# Side-chain changes in a minibinder against a glutathione S-transferase

The target was a glutathione S-transferase (N-terminal and C-terminal domains) from Pseudomonadota.

Target sequence: MMNLYSGTICPFSHRCRIVLYEKGMDFQVIDVDMFNKPEDLAVINPHNRVPVLVERDLVLFEPNIINEYIDERFPHPQLMPADPIMRARARQLLLGMEREIFSCIEPIEKNLKTADRARQEIRDRLTEIVPIFSKQKFMLGEEFSMLDVAIAPLLWRLDYYEIDLSGRSFAPLMKYAERIFSRQGFIDALTPSEKAMRR

Starting binder: SNFTPKERYEREVEQFRILYKMFRKFRKKYPNPTKEQLLDFLRDYIKELRKNGFTKEEIVAILYAVLQHFVENGLEVDPEFFEFVEEQR

Backbone model:
Amino acid sequence: MMNLYSGTICPFSHRCRIVLYEKGMDFQVIDVDMFNKPEDLAVINPHNRVPVLVERDLVLFEPNIINEYIDERFPHPQLMPADPIMRARARQLLLGMEREIFSCIEPIEKNLKTADRARQEIRDRLTEIVPIFSKQKFMLGEEFSMLDVAIAPLLWRLDYYEIDLSGRSFAPLMKYAERIFSRQGFIDALTPSEKAMRR
Amino acid sequence: SNFTPKERYEREVEQFRILYKMFRKFRKKYPNPTKEQLLDFLRDYIKELRKNGFTKEEIVAILYAVLQHFVENGLEVDPEFFEFVEEQR
């Protein structure tokens, strides 16, 4: 039995929930908050962070490591490229997005002095990827992949993070986001608190 | 008590929508709020929930979720907040 320890509004936990629901295999999501922190989670995860995947003796943290394990464990639908060269390129793109886009989330969530700069940085990086979606359905082409999984929680949270992407030039990005949001695996992965973030 | 599972879900989503709307305005007004300002926010949120038909029992459970939201948004929560919530029972 796979157990995902997950934060109910955590965008990084949200990635792992998406993969589990897209795969549709036997798993449990265990919500972690300040009132429900199992003692054994603190022992096995000394950084006290979510997401954490636990399966018998296996303990995994880091959302992209967790998600690659799940993809290898349950290969259908396949979310990482099978081809080694393309898989390496996908990993390299994920690393770039972590460094340049997703690193900007914490200043916004913590309301740091740099929060507005972080919002602008995300806006600039999203502006750069808009043209991709005039040519293809998803980040790596015509198939939903781990790149889409990684960015989807951010796209869901644009209003919640007050990242303003108003304007016709973002229409291809917004249509892309709606393609993800309409997937049953994505819908099933939302917590009530995340559902409240949009509309 | 006589809510269906679907109605309970919708009420849970609704209380978070109210929270996010109010907290956004609050955080713009008070980027680094004092404890007293946070307690006043809780009082205002309770009033809004009552206007929207939430029961006293529902509100107590909801207030614990608000304390979690404070922590997730980088605010400190000390024992006085838990005492405040328990006083609403």

All structures and outcomes here were computed, and none came from a binding measurement.

## Round 1: tyrosine 9 to phenylalanine, arginine 24 to lysine, tyrosine 64 to methionine, histidine 69 to methionine

Together, these binder changes were predicted to be strongly deleterious. On helix 1, Phe9 gained packing, but Lys24 lost arginine's salt bridge and hydrogen bond to target Asp159, and the bridge from binder Lys28 to target Glu162 disappeared. On helix 3, the methionines gave up packing against target Phe35 and Tyr160. These losses probably outweighed the gain, and the starting design remained the running best.

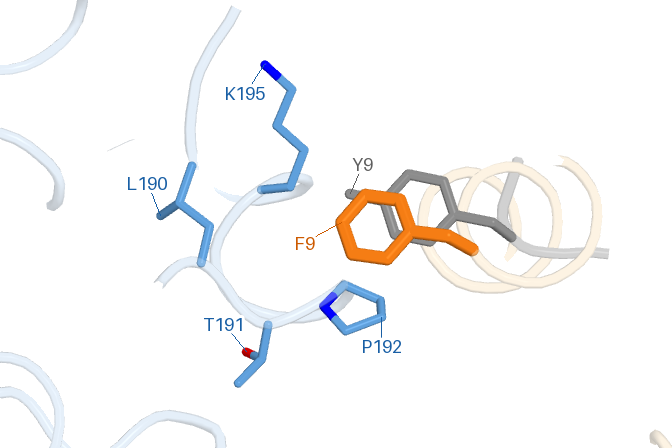
Tyrosine 9 to phenylalanine near target Thr191, Pro192 and Lys195, with the old side chain gray, the new orange and target residues blue. These views use one predicted model apiece and draw its polar contacts as dashes; the discussion ignores those that don't recur across predictions.

## Round 2: arginine 17 to valine, glutamine 68 to glycine

The pair was predicted to be highly deleterious, and the binder could not be placed reliably. Arg17 had rested against target Ala196 and Arg199, while Gln68 had hydrogen-bonded to the backbone of target Met34. Glycine offers no side chain and may also have destabilized helix 3.

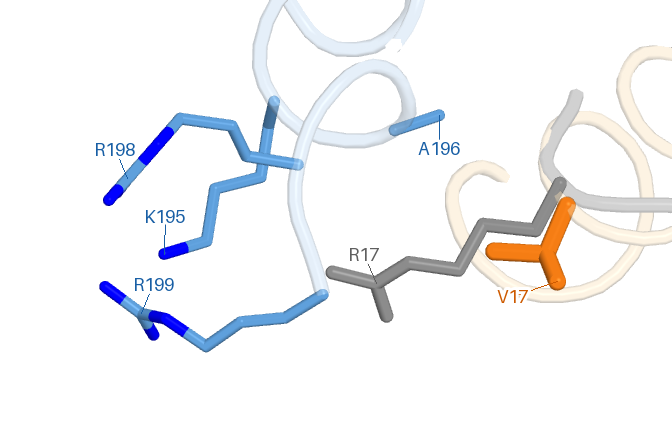
Arginine 17 to valine, overlaid on the earlier pose, near target Ala196 and Arg199.

## Round 3: proline 31 to leucine, valine 77 to glutamate

A large deleterious effect was predicted, with no dependable binding arrangement. The original loop residues had only grazed target Asn111 and Met34, respectively, so contacts did not explain the result.

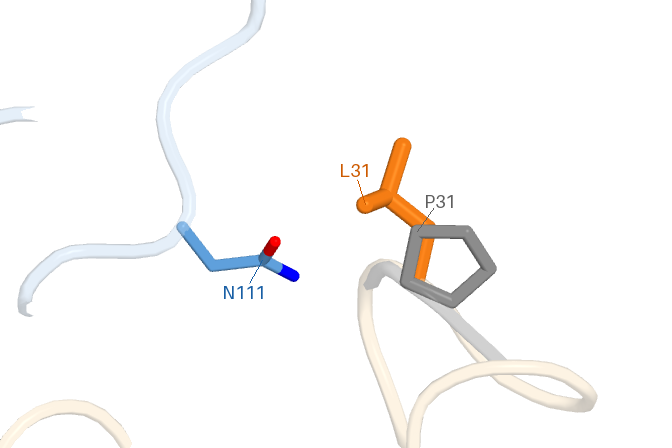
Proline 31 to leucine near target Asn111.

## Round 4: phenylalanine 16 to tyrosine, glutamine 68 to asparagine

These changes were predicted to be beneficial, and both entered the running best. Tyr16 kept its contact with target Ser193 and added Pro192. The shorter Asn68 preserved the hydrogen bond to the target's Met34 backbone and added packing against Phe35. Either may have improved the fit, although binder Arg17 and His69 loosened from target Arg199 and Tyr160.

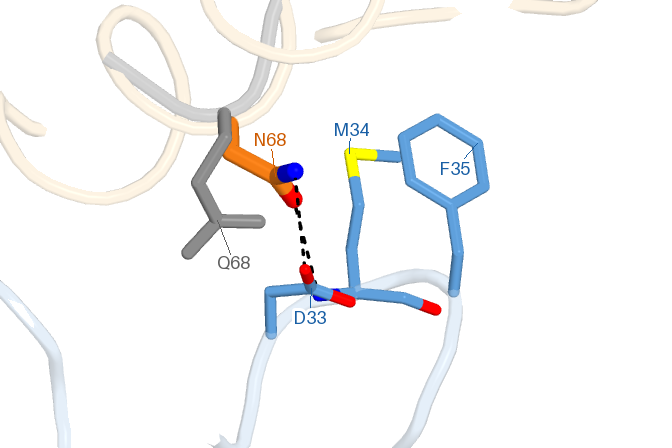
Glutamine 68 to asparagine beside target Asp33, Met34 and Phe35.

## Round 5: glutamate 12 to phenylalanine, leucine 67 to glutamate

The predicted effect was strongly deleterious, leaving the binder's position uncertain. Glu12 had lain against target Pro192, and Leu67 had brushed target Met34. A charge near that nonpolar side chain may have been costly.

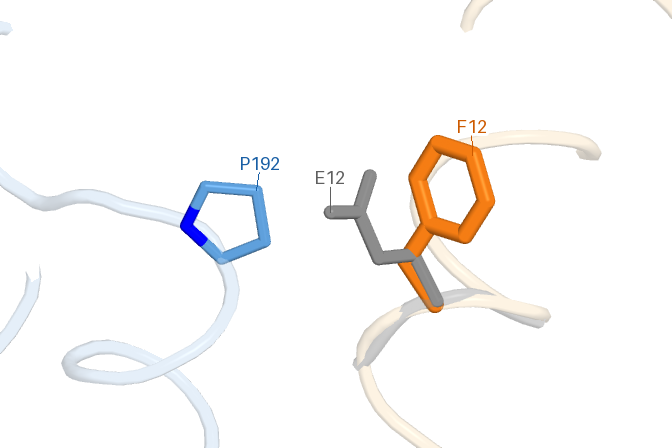
Glutamate 12 to phenylalanine, overlaid on the earlier pose, near target Pro192.

## Round 6: arginine 27 to threonine, histidine 69 to leucine

This combination was predicted to be severely deleterious and gave no trustworthy complex. Arg27 had contacted target Asn111, while His69 had lightly touched target Ile9 and Tyr160. Losing arginine's reach or histidine's ring could have mattered.

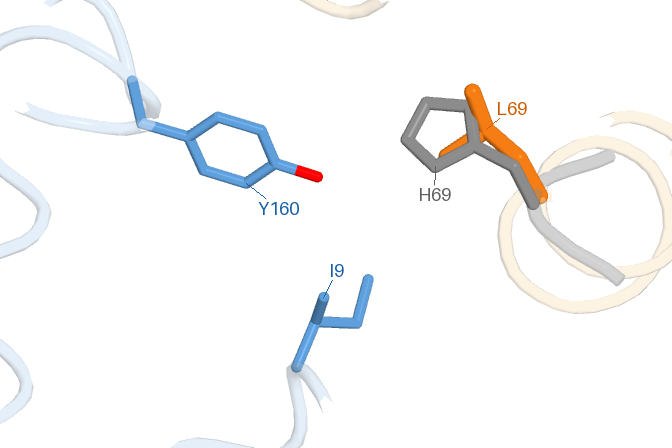
Histidine 69 to leucine, overlaid on the earlier pose, near target Ile9 and Tyr160.

## Round 7: lysine 28 to arginine, histidine 69 to serine

The changes were predicted to be deleterious. Arg28 maintained the salt bridge to target Glu162, whereas Ser69 lost even histidine's light contacts. The small serine was therefore the likelier cause, though it was not tested alone.

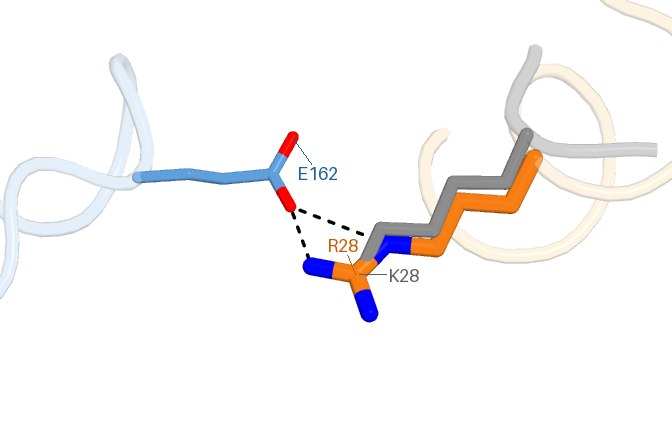
Lysine 28 to arginine beside target Glu162.

## Round 8: tyrosine 20 to leucine, asparagine 73 to aspartate

A strongly deleterious outcome was predicted, with the interface unresolved. Tyr20 had nestled among target Tyr160, Ser193, Ala196 and Met197, a surface leucine might fill poorly. Binder Asp73 might also have repelled nearby target Glu109.

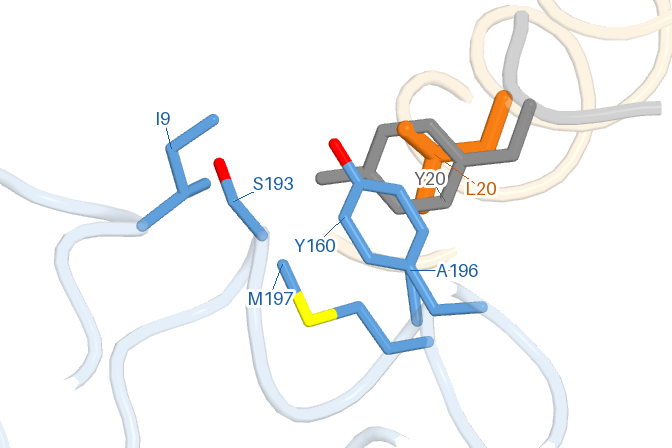
Tyrosine 20 to leucine among target Tyr160, Ser193, Ala196 and Met197.

## Round 9: tyrosine 9 to leucine, valine 13 to serine, glutamate 72 to leucine, phenylalanine 82 to tyrosine

This set was predicted to be highly deleterious, and no reliable placement emerged. Tyr9 and Val13 had covered target Pro192, Glu72 had met target Ile9, and Phe82 had met target Phe35. Hydroxyl groups at binder positions 13 and 82 perhaps suited those nonpolar partners poorly.

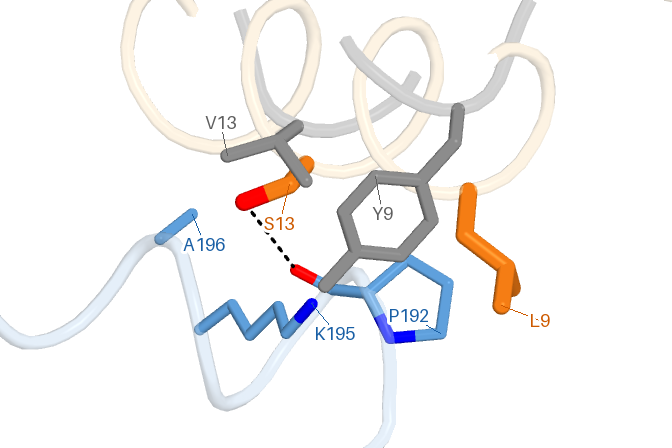
Valine 13 to serine and tyrosine 9 to leucine near target Pro192, Lys195 and Ala196.

## Round 10: arginine 27 to glutamate, asparagine 73 to aspartate

The two acids were predicted to be strongly deleterious, leaving the docking uncertain. Arg27 had leaned on target Asn111, and Asn73 had skimmed target Glu109, Lys110 and Tyr160. Added negative charge near Glu109 offered a possible explanation.

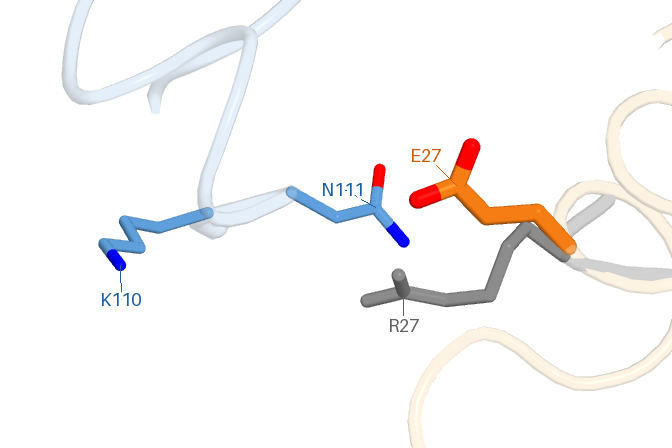
Arginine 27 to glutamate, overlaid on the earlier pose, near target Lys110 and Asn111.

## Round 11: glutamate 12 to tryptophan, tyrosine 20 to aspartate, lysine 28 to tyrosine, glycine 74 to aspartate

The prediction was severely deleterious, and new contacts could not be assigned. Plausible causes included placing a charge against target Ala196 and Met197, where the binder's Tyr20 ring had sat, and removing the salt bridge to target Glu162.

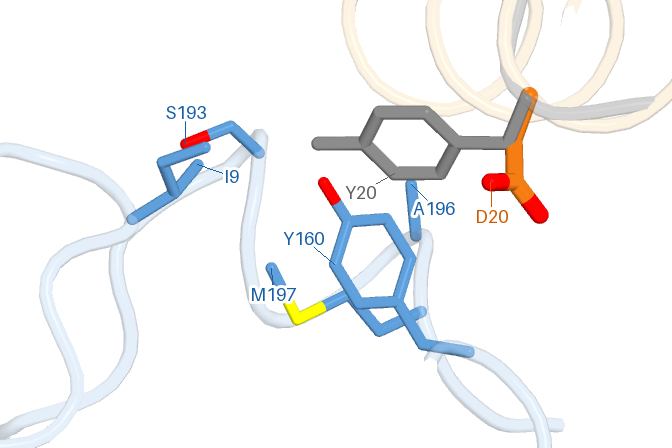
Tyrosine 20 to aspartate, overlaid on the earlier pose, near target Tyr160, Ala196 and Met197.

## Round 12: tyrosine 16 to arginine, glutamate 72 to aspartate

These changes were predicted to be highly deleterious, and the binder docked differently. Arg16 met target Ile9 instead of Pro192 and Ser193, while Asp72 left target Ile9 for a salt bridge with Lys110. That bridge apparently could not compensate for the displaced packing.

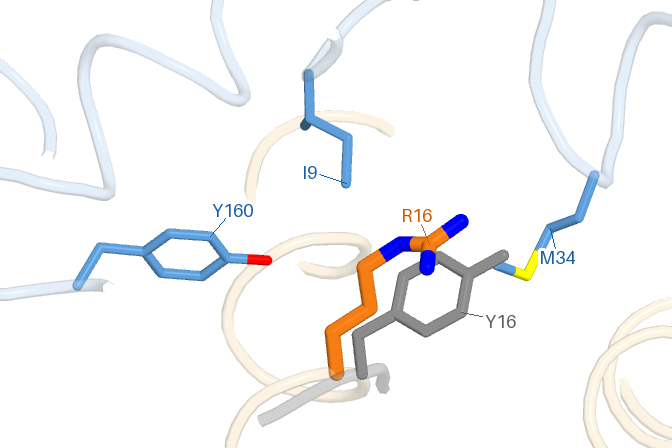
Tyrosine 16 to arginine near target Ile9, Met34 and Tyr160, with the old binder overlaid on the variant's pose.

## Round 13: glutamate 72 to tyrosine, asparagine 73 to valine

A beneficial effect was predicted, and both changes joined the running best. Tyr72 retained target Ile9, added packing against Met34 and Glu109, and hydrogen-bonded to Glu109 and, through its own backbone, to Lys110. Val73 remained peripheral. Replacing an acid with a hydrogen-bond donor near target Glu109 plausibly helped, although neither change was isolated.

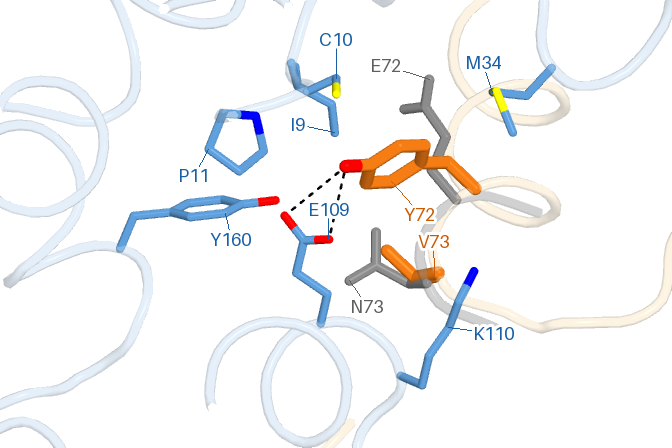
Glutamate 72 to tyrosine and asparagine 73 to valine near target Ile9, Met34, Glu109 and Lys110.

## Round 14: tyrosine 9 to glutamate, tyrosine 20 to phenylalanine, lysine 47 to alanine, histidine 69 to phenylalanine

The group was predicted to be beneficial and was carried into the running best. Glu9 traded packing on target Pro192 for a salt bridge with Lys195. Phe20 kept tyrosine's packing without its hydrogen bond to target Ser193, suggesting that the ring mattered more than the hydroxyl. Phe69 settled against target Ile9, while position 47, on helix 2, stayed off the interface. Elsewhere, binder Arg27 and Asn68 gained hydrogen bonds to the target's Glu109 backbone and Asp33, respectively. No single change could be credited.

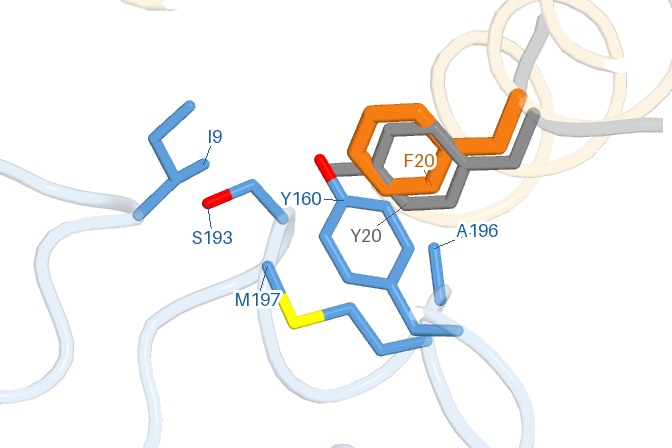
Tyrosine 20 to phenylalanine among target Tyr160, Ser193, Ala196 and Met197.

## Round 15: glutamate 9 to methionine, glutamate 12 to leucine, arginine 17 to leucine, arginine 27 to glutamine

Removing these helix 1 charges was predicted to be strongly deleterious, and no convincing complex resulted. Met9 could not form the salt bridge to target Lys195, and Gln27 may have been too short to reach the backbone of target Glu109.

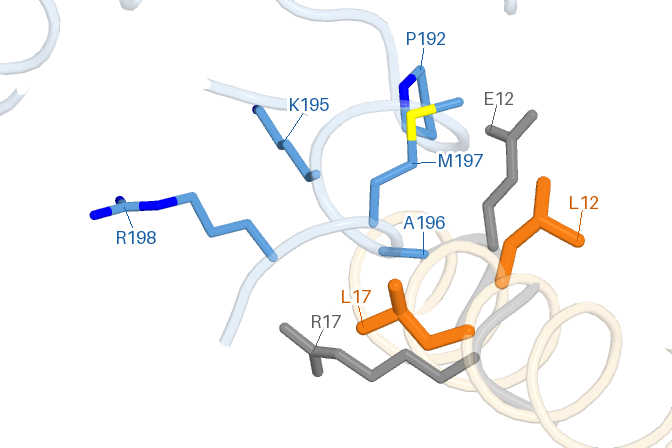
Arginine 17 to leucine and glutamate 12 to leucine, overlaid on the earlier pose, near target Pro192 and Ala196.

## Round 16: tyrosine 16 to isoleucine, phenylalanine 69 to methionine

The pair was predicted to be deleterious. Ile16 added contacts with target Pro192 and Ala196, and helix 1 gained polar interactions. However, Met69 only grazed target Ile9, binder Leu67 and Val77 left target Phe35, and the hydrogen bond to target Asp33 vanished. The losses around helix 3 seemed to dominate.

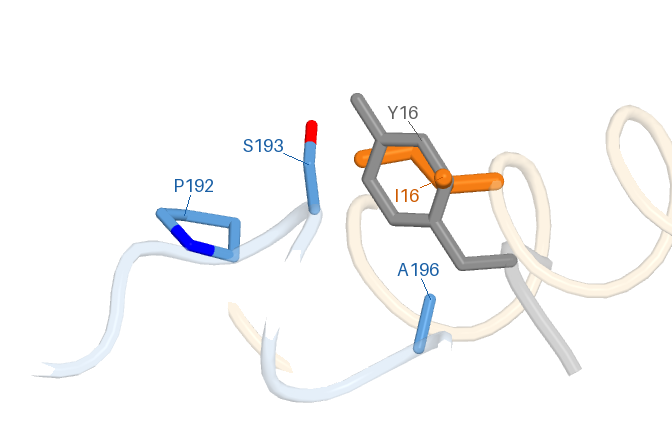
Tyrosine 16 to isoleucine near target Pro192, Ser193 and Ala196.

## Round 17: valine 13 to threonine, tyrosine 16 to tryptophan, tyrosine 72 to isoleucine, valine 73 to glutamine

Here the predicted effect was deleterious. Thr13 and Trp16 kept their predecessors' partners, and Gln73 remained marginal. Ile72 still met target Ile9 but lost packing on Cys10 and Glu109 along with tyrosine's hydrogen bonds, making it the most plausible cause.

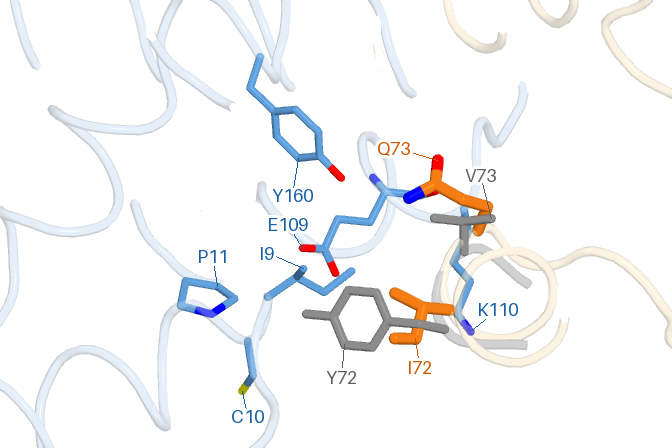
Tyrosine 72 to isoleucine and valine 73 to glutamine near target Ile9, Cys10, Glu109 and Lys110.

## Round 18: arginine 27 to valine, asparagine 68 to phenylalanine, valine 71 to isoleucine, phenylalanine 82 to isoleucine

Collectively, these were predicted to be deleterious. Val27 and Phe68 lost the hydrogen bonds to target Glu109, Asp33 and Met34. Ile71 and Ile82 shifted from target Phe35 toward Leu41, Ile44 and Pro46. The new nonpolar contacts apparently did not replace what was lost.

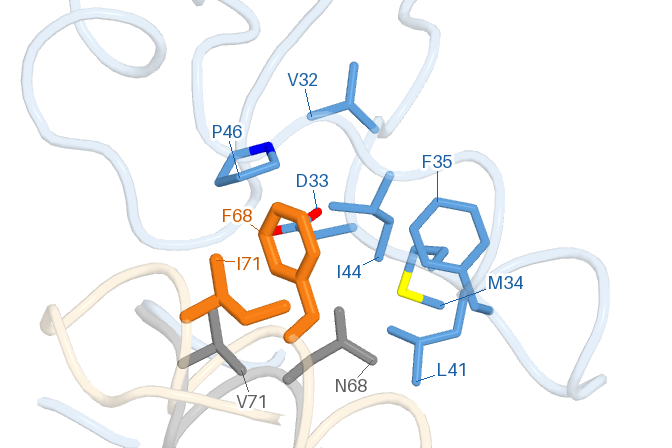
Asparagine 68 to phenylalanine and valine 71 to isoleucine near target Asp33, Phe35, Ile44 and Pro46.

## The combined changes

The overall best design came from round 14 and retained the changes from rounds 4 and 13. Relative to the start, their sum was predicted to be strongly beneficial, with a confidently modelled interface.

Final binder: SNFTPKEREEREVEQYRILFKMFRKFRKKYPNPTKEQLLDFLRDYIAELRKNGFTKEEIVAILYAVLNFFVYVGLEVDPEFFEFVEEQR

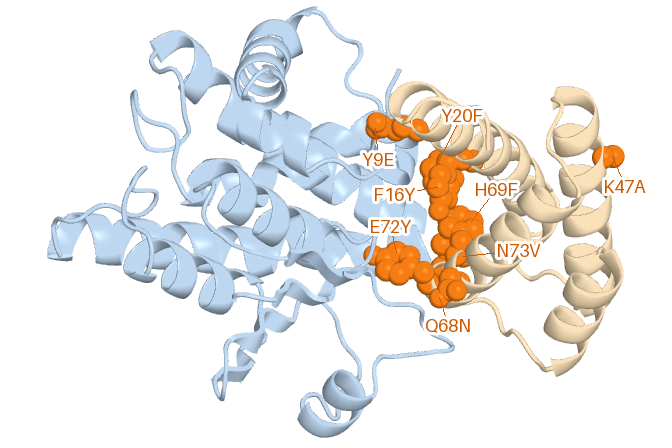
The final complex, with the target pale blue, the binder pale orange and changed side chains as orange spheres.

On binder helix 1, the predictions favored an aromatic ring at position 20 against target Tyr160, Ala196 and Met197, supported by valine at 13 and tyrosine at 16. Complementary charges flanked this patch: binder Glu9, Arg24 and Lys28 paired with target Lys195, Asp159 and Glu162, while binder Arg27 reached the backbone of target Glu109.

On helix 3, they favored a short amide at 68 for target Asp33 and Met34, phenylalanine at 69 for target Ile9, and tyrosine at 72 for target Ile9 and Glu109. The binder's nonpolar Leu67, Val71, Val77 and Phe82 surrounded target Phe35.

Because changes always came in groups, each preference remained an inference. With that caution, the predictions argued against removing the rings at binder positions 16, 20, 69 and 72, shortening Arg24 or Arg27, losing the amide at 68, or placing acids at 20, 27, 67, 73 or 77.